# Substitutions in a nanobody against an Immunity protein 40 domain-containing protein

The target is an Immunity protein 40 domain-containing protein from Gammaproteobacteria.

Target sequence: MTEADLISLFNDKGVFCGSEFIVNRAYCGDFLQASKSAGFAVIGIEGFYLLKDGSLKPNLDEIADFSDIEDVNNFGEYIEACFKAANRFVVNMNSNGESDGYCFTLTDLES

Starting nanobody, numbered sequentially along the chain: QVQLQESGGGLVQAGGSLRLSCAASGRISVIALMGWFRQAPGKEREFVAAVNRRLPRTYYADSVKGRFTISRDNAKNTVFLQMNSLKPEDTAVYYCAGFSSSDYLDFKDRWVYWGKGTQVTVSS

In silico complex, binder last:
């Protein structure tokens, strides 16, 4: 499953801004789970406000970068470590986040 | 220990250009984003531009979009701010800043690494 295939499953649960797909906050937990199941490591999550004119404004408070996670023996363990960090972010977002949607940065074994 | 070293500030005529540089040294793995804030006399410090060190996203304040370009050289752990079409209102001390990657549960105070600042003065 490619990243494009994964995003297509969420086609009505987010918006594109250029090449970036922004997942509606209500579906970030589902997207995170689907990303892991598809074999992607989630290495970053970045929040956005959706403005009335259709443009996106970054939320500079709601940014996470998990790409520095170390001490793993294989890519499967890396996926799990990234998922645990990303899940903590999503749990915090549900309680304290103000963004309308979030951009997820993914990586896989090939790239 | 992280150190941020700015260079490239100075005096320039309105309509001119300057290029700021910021080199990071020390434990750079704790920095997720590098960027620039500025503070004019009597004003609050404000965000200018930032780039993620590893992820493909750049950020700009609306007041500088189209005039300023941020870029990075990861081999040298350096970010650059190309400032074109400068206006007197761009006059400020420009600070290099680093955004911590290490605490996902606190959406506040993530810009924790700071340079000493470099003065940019745009004369009319």
């Amino acid at each position: 499953m490619t990243e494009a295939d994964l995003i297509s499953l969420f086609n009505d649960k987010g918006v594109f801004c250029g090449s970036e797909f922004i997942v509606n906050r209500a579906y970030c937990g589902d997207f995170l789970q689907a990303s892991k199941s598809a074999g992607f490591a989630v290495i970053g999550i970045e929040g956005f406000y959706l403005l009335k004119d259709g443009s996106l404004k970054p939320n500079l408070d709601e940014i996470a970068d998990f790409s520095d996670i170390e001490d793993v023996n294989n890519f499967g363990e890396y996926i799990e470590a990234c998922f645990k960090a990303a899940n903590r972010f999503v749990v915090n977002m549900n309680s304290n986040g103000e963004s309308d949607g979030y951009c997820f940065t993914l990586t896989d074994l090939e790239s | 220990q992280v150190q941020l070293q700015e260079s490239g500030g100075g005096l320039v005529q309105a309509g001119g250009s300057l290029r700021l540089s910021c080199a990071a040294s020390g434990r750079i793995s704790v920095i997720a984003l590098m960027g620039w804030f500025r503070q004019a006399p009597g004003k609050e410090r404000e965000f200018v531009a930032a780039v993620n060190r590893r992820l493909p996203r750049t950020y700009y304040a609306d007041s500088v979009k189209g005039r300023f370009t941020i870029s990075r050289d990861n081999a040298k752990n350096t970010v650059f701010l190309q400032m074109n079409s400068l206006k007197p209102e761009d006059t400020a001390v420009y600070y290099c800043a680093g955004f911590s990657s290490s605490d996902y549960l606190d959406f506040k105070d993530r810009w924790v690494y700071w340079g000493k600042g470099t003065q940019v003065t745009v004369s009319s």

All structures and binding changes described here were predicted by computer, and none was measured.

## Y59N

Y59N left predicted binding essentially unchanged, so the starting design remained the baseline. In the binder's CDR2, the tyrosine had hydrogen-bonded to target E46 and rested against P58, L60 and I63. The shorter asparagine kept only P58, although new contacts from binder L55 and F99 may have compensated.

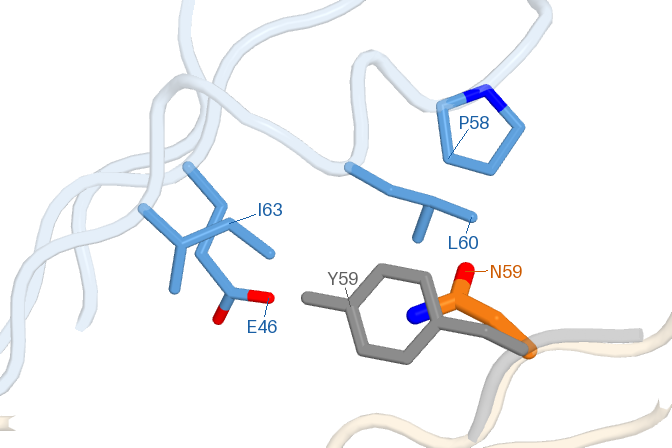
Y59N near target E46, P58, L60 and I63, with the old side chain gray, the new one orange and target residues blue. Throughout, dashed lines are the polar contacts of just the one model drawn; the description keeps to bonds found in a majority of the models.

## N52M

N52M gave a better predicted binder and became the baseline. This CDR2 asparagine had only grazed target D65, whereas the longer, flexible methionine lay against E46, plausibly filling space at the interface. Nearby in the complex, the backbone of binder Y104 gained a hydrogen bond to target N92, while binder L105 loosened its contact there.

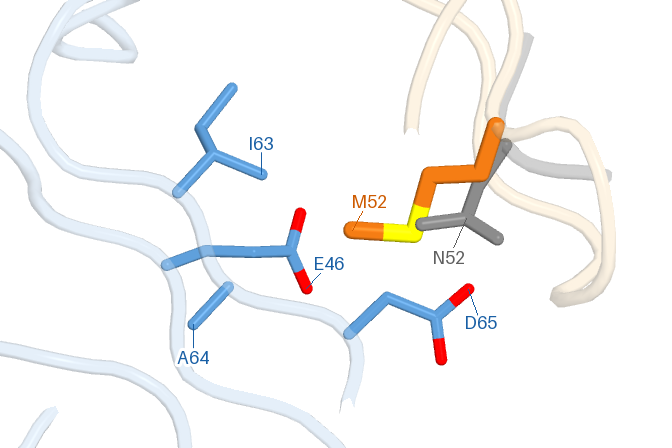
N52M with target E46, I63, A64 and D65.

## A32H + F107H + W111L

A32H + F107H + W111L came out far behind in the prediction, with no reliable binding arrangement. Binder A32 (CDR1) and W111 (CDR3) had been peripheral, but F107 (CDR3) had nestled among target E62, F89, N92, M93, N96 and G97. A more polar histidine may have suited this partly hydrophobic patch less well, though the substitutions were not separated.

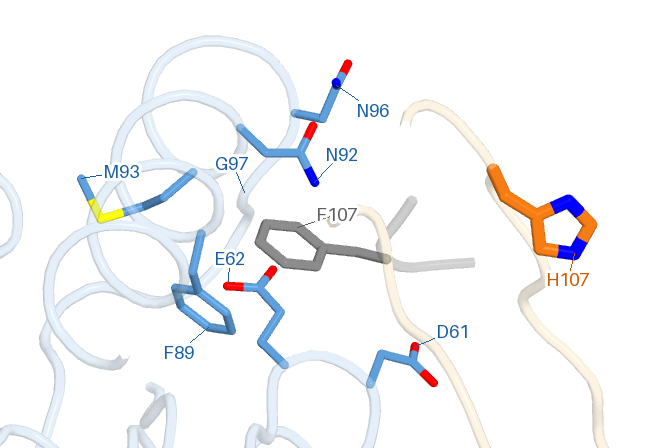
F107H laid onto the earlier design's pose, with target F89, N92, M93 and N96.

## L55W + R57N + Y104F

L55W + R57N + Y104F was a much poorer predicted binder and could not be placed confidently. In CDR2, binder L55 had contacted target I43 and D65, and R57 had formed salt bridges with E20 and E46. Tryptophan added bulk, asparagine removed the charge, and phenylalanine lacked the hydroxyl of CDR3 residue Y104, which had hydrogen-bonded to the target backbone at D65. Any of these could have mattered.

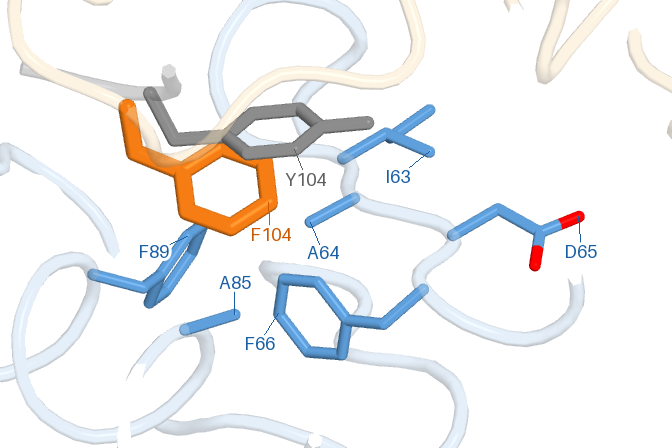
Y104F with target A64, D65, F66 and F89.

## F107S

F107S alone was predicted to destabilize the complex severely, leaving the binding mode uncertain. Serine was too small to replace the ring's contacts around target F89 and M93, suggesting that this baseline depended on them.

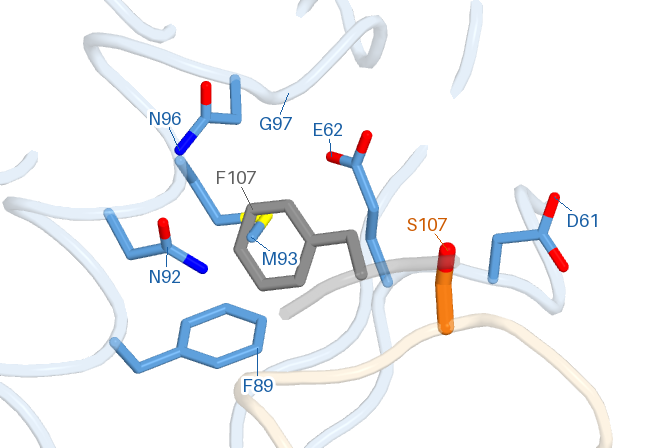
F107S with target E62, F89, N92 and M93.

## L33W + M52F + F107R

L33W + M52F + F107R fell far behind in the prediction and yielded no dependable pose. Bulky rings replaced binder L33 (CDR1) and M52, which had touched target I63 and E46 respectively, and a charged arginine replaced the ring beside target F89 and M93. Crowding and lost hydrophobic contact were both possible causes.

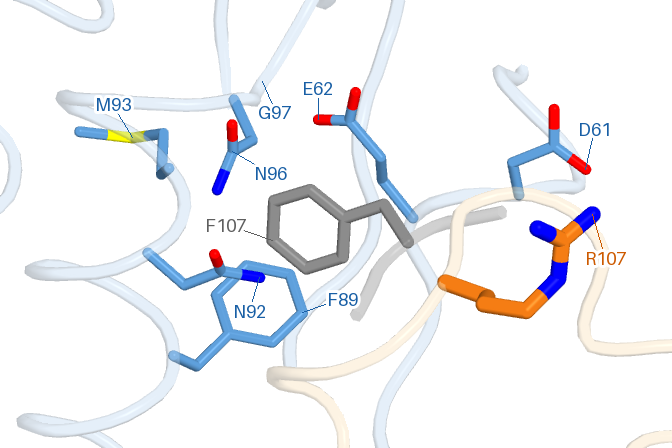
F107R laid onto the earlier design's pose, with target E62, F89, M93 and N96.

## L55Y + F99N + K108W

L55Y + F99N + K108W made a far poorer predicted binder, with no trustworthy placement. Tyrosine may have fitted badly where binder L55 met target I43 and D65. In CDR3, asparagine removed the ring that had lain against target D61, while tryptophan replaced a lysine with no consistent partner. Their individual effects remained unknown.

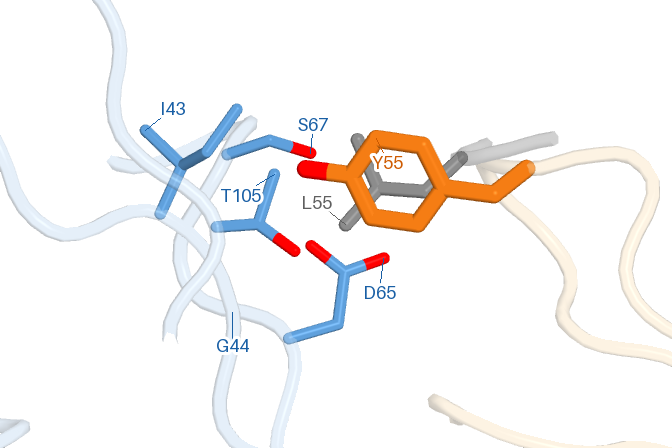
L55Y with target I43, G44 and D65.

## L55N + Y59E + Y104T

L55N + Y59E + Y104T was predicted to destabilize the complex greatly, and no convincing pose emerged. The variant put a polar group where leucine had met target I43 and removed the ring that had lain along target A64, F66 and F89. Glutamate at binder position 59, where neutral asparagine had been tolerated, may also have repelled target E46.

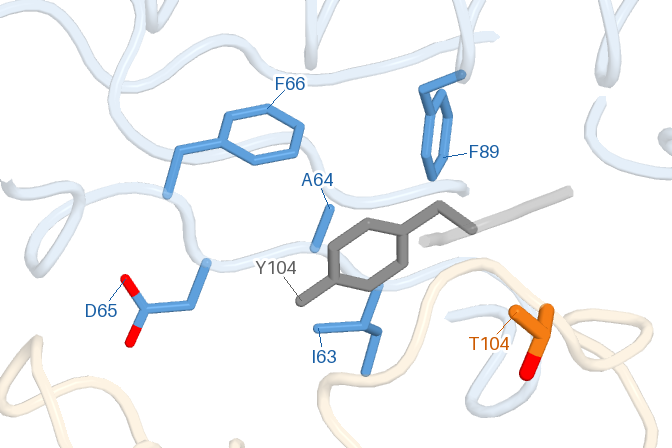
Y104T laid onto the earlier design's pose, with target A64, D65, F66 and F89.

## M52N + R57S + L105I

M52N + R57S + L105I came out behind in the prediction. Binder S57 hydrogen-bonded to target E46 but could not reproduce arginine's salt bridges to E20 and E46. Reverting position 52 undid the earlier favorable substitution, leaving only a glancing contact with target D65. A backbone hydrogen bond from binder I105 (CDR3) to target N92 apparently did not offset these losses.

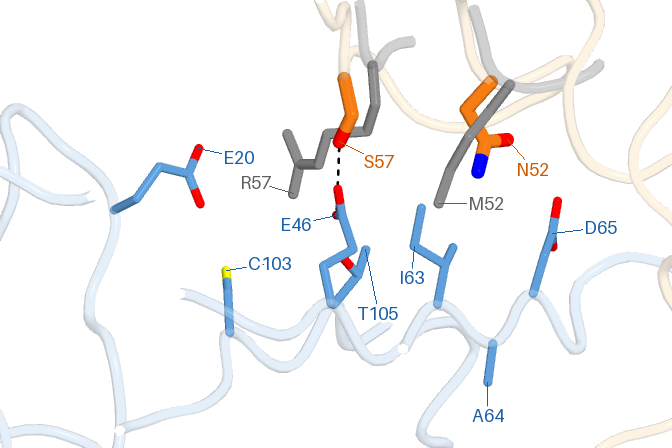
R57S and M52N with target E20, E46 and D65.

## R54P + R57P + Y59F

R54P + R57P + Y59F was a much poorer predicted binder whose position on the target was unresolved. It removed the CDR2 groups that had bonded to the target: R54 to S67, R57 to E20 and E46, and the Y59 hydroxyl to E46. The prolines may also have distorted the loop by restricting its backbone.

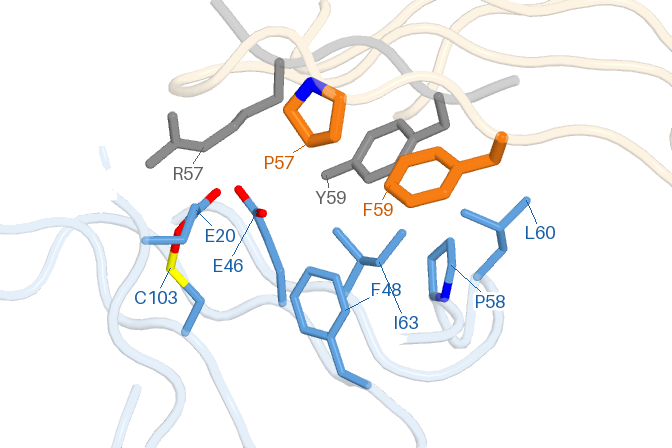
Y59F and R57P with target E20, E46, P58 and L60.

## A32L + F99M + L105G

A32L + F99M + L105G came out ahead in the prediction and became the baseline. Where alanine had only brushed target D65, binder L32 reached I63, A64 and D65. Binder M99 contacted target L60 in place of D61, and G105 exchanged marginal side-chain contacts for a backbone hydrogen bond to target N92.

Binder M52 also moved from target E46 to I63 and D65, and R110 (CDR3) gained a hydrogen bond to the target backbone at D61. Better nonpolar coverage of target L60 and I63 was a plausible explanation, but no substitution could be credited alone.

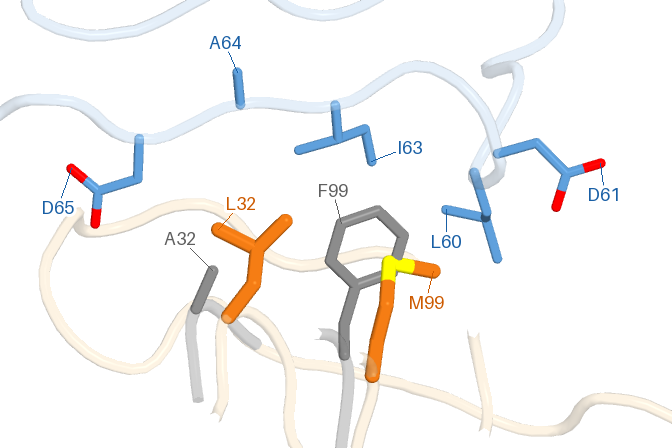
A32L and F99M with target L60, D61, I63, A64 and D65.

## F107S

F107S made little difference to predicted binding this time, and the baseline was retained. Serine gave up the ring's contacts around target F89 and M93, while binder K108 gained a salt bridge to target E98. That bridge, or the baseline's improved contacts elsewhere, may have made the ring dispensable. The cost of a substitution thus depended on its background.

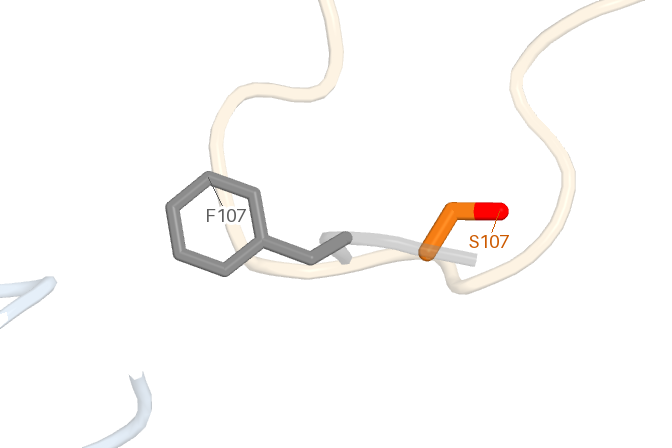
F107S with the old binder laid onto the new pose, and no target residue close enough to be drawn.

## M52N + F107G + R110L

M52N + F107G + R110L was predicted to destabilize the complex sharply and gave no credible arrangement. It removed the methionine against target I63 and D65, the ring at binder position 107, and the arginine that had hydrogen-bonded to the target backbone at D61 and I63. Since serine at 107 had been tolerated, the other losses or glycine's flexibility seemed likelier causes than the missing ring alone.

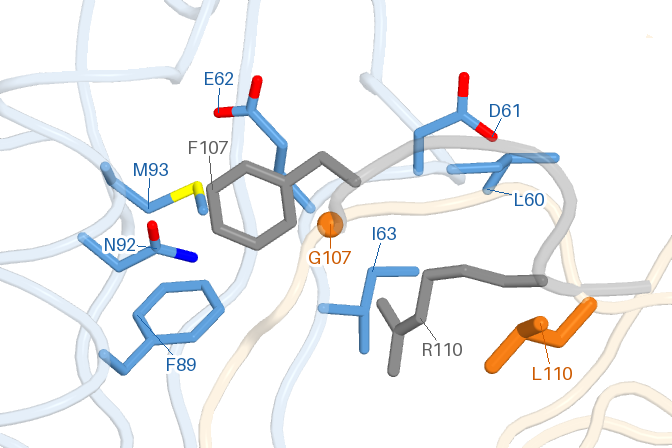
F107G and R110L with target D61, I63, F89 and M93.

## Y104L + F107Y + R110L

Y104L + F107Y + R110L finished far behind in the prediction. Binder Y107 kept only target N96 from phenylalanine's patch, and L110, lacking a side-chain hydrogen-bond donor, lost hold of the target. Binder L104 contacted target A85 and R88, where tyrosine had skimmed F89 and N92, and binder R53 gained a salt bridge to target D68. These gains apparently could not make up for the disruption in CDR3.

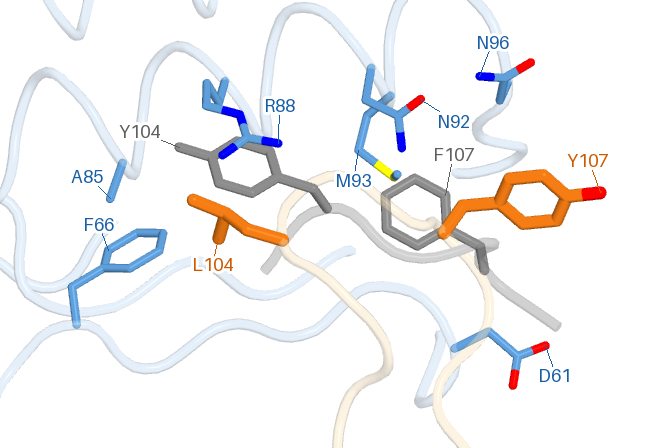
F107Y and Y104L with target A85, R88, M93 and N96.

## L55I + D103E + F107H

L55I + D103E + F107H produced a far poorer predicted binder. Binder I55 touched target T105 instead of I43 and D65, and H107 traded broad contact for a hydrogen bond to the target backbone at N96. Binder position 103 (CDR3) had no steady partner before or after. Hydrogen bonds from binder R54 to target S67 and from R110 to target D61 also vanished, suggesting a wider shift in the fit.

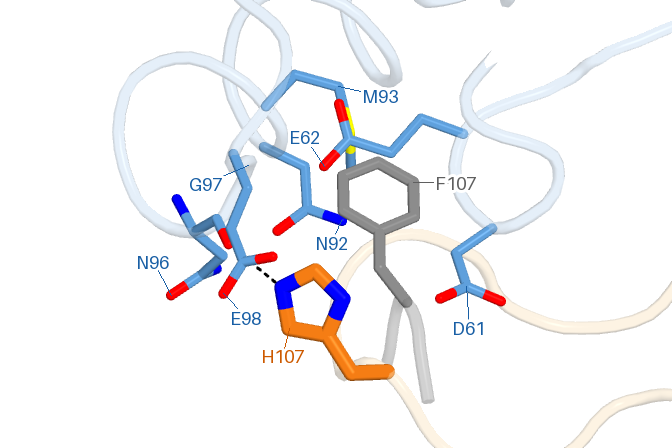
F107H with target E62, M93, N96 and G97.

## S100D + D106P + F107V

S100D + D106P + F107V, all in CDR3, was predicted to stabilize the complex and became the baseline. Binder V107 only grazed target D61, but P106 settled against target M93, where aspartate had made no lasting contact. Position 100 stayed without a partner. Binder R54 gained salt bridges to target D65 and D68, while L32 lost contact with A64. The new bridges and a proline-stiffened loop may have helped, although their contributions were not isolated.

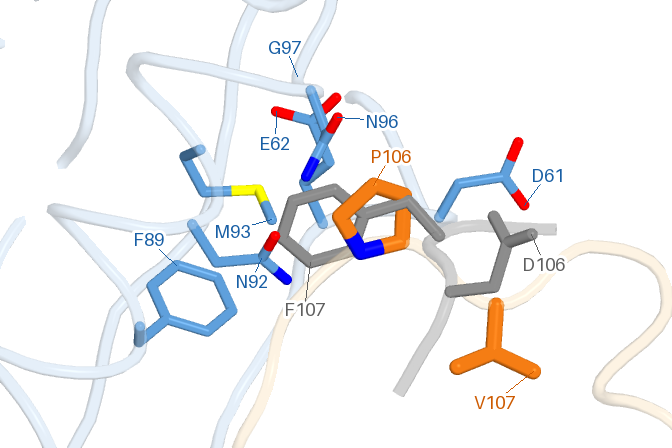
F107V and D106P with target D61, F89, N92 and M93.

## What the target wants from a binder

The best design carried A32L + N52M + F99M + S100D + L105G + D106P + F107V. It was a far better predicted binder than the start, with a confidently modelled interface.

Final sequence: QVQLQESGGGLVQAGGSLRLSCAASGRISVILLMGWFRQAPGKEREFVAAVMRRLPRTYYADSVKGRFTISRDNAKNTVFLQMNSLKPEDTAVYYCAGMDSSDYGPVKDRWVYWGKGTQVTVSS

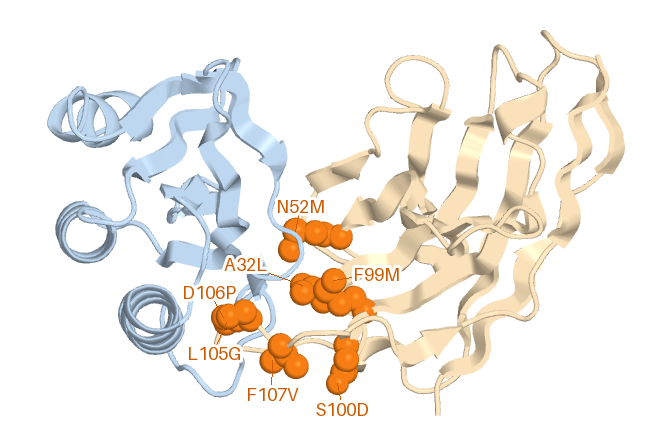
The final complex, with the target pale blue, the binder pale orange and side chains that differ from the start as orange spheres.

The predictions favored nonpolar side chains over target I43, L60 and I63, supplied by binder L32, framework F47, M52, L55 and M99. Of these, only M52 was shown to help on its own. Beside them, the predictions favored positive charge facing the target's acids, with binder R57 at E20 and E46 and R54 at D65 and D68. Binder Y59 linked the nonpolar and acidic regions, though asparagine was tolerated in the starting design.

At the target helix, the predictions favored a CDR3 with backbone hydrogen bonding from Y104 to target N92 and P106 against target M93. Phenylalanine at binder position 107 mattered early, but serine or valine was accommodated in later backgrounds.

The predictions disfavored every variant that replaced binder L55, R57, Y104 or R110, as well as those placing histidine, arginine, tyrosine or glycine at 107. These are changes to approach cautiously, though each was tested only alongside other substitutions.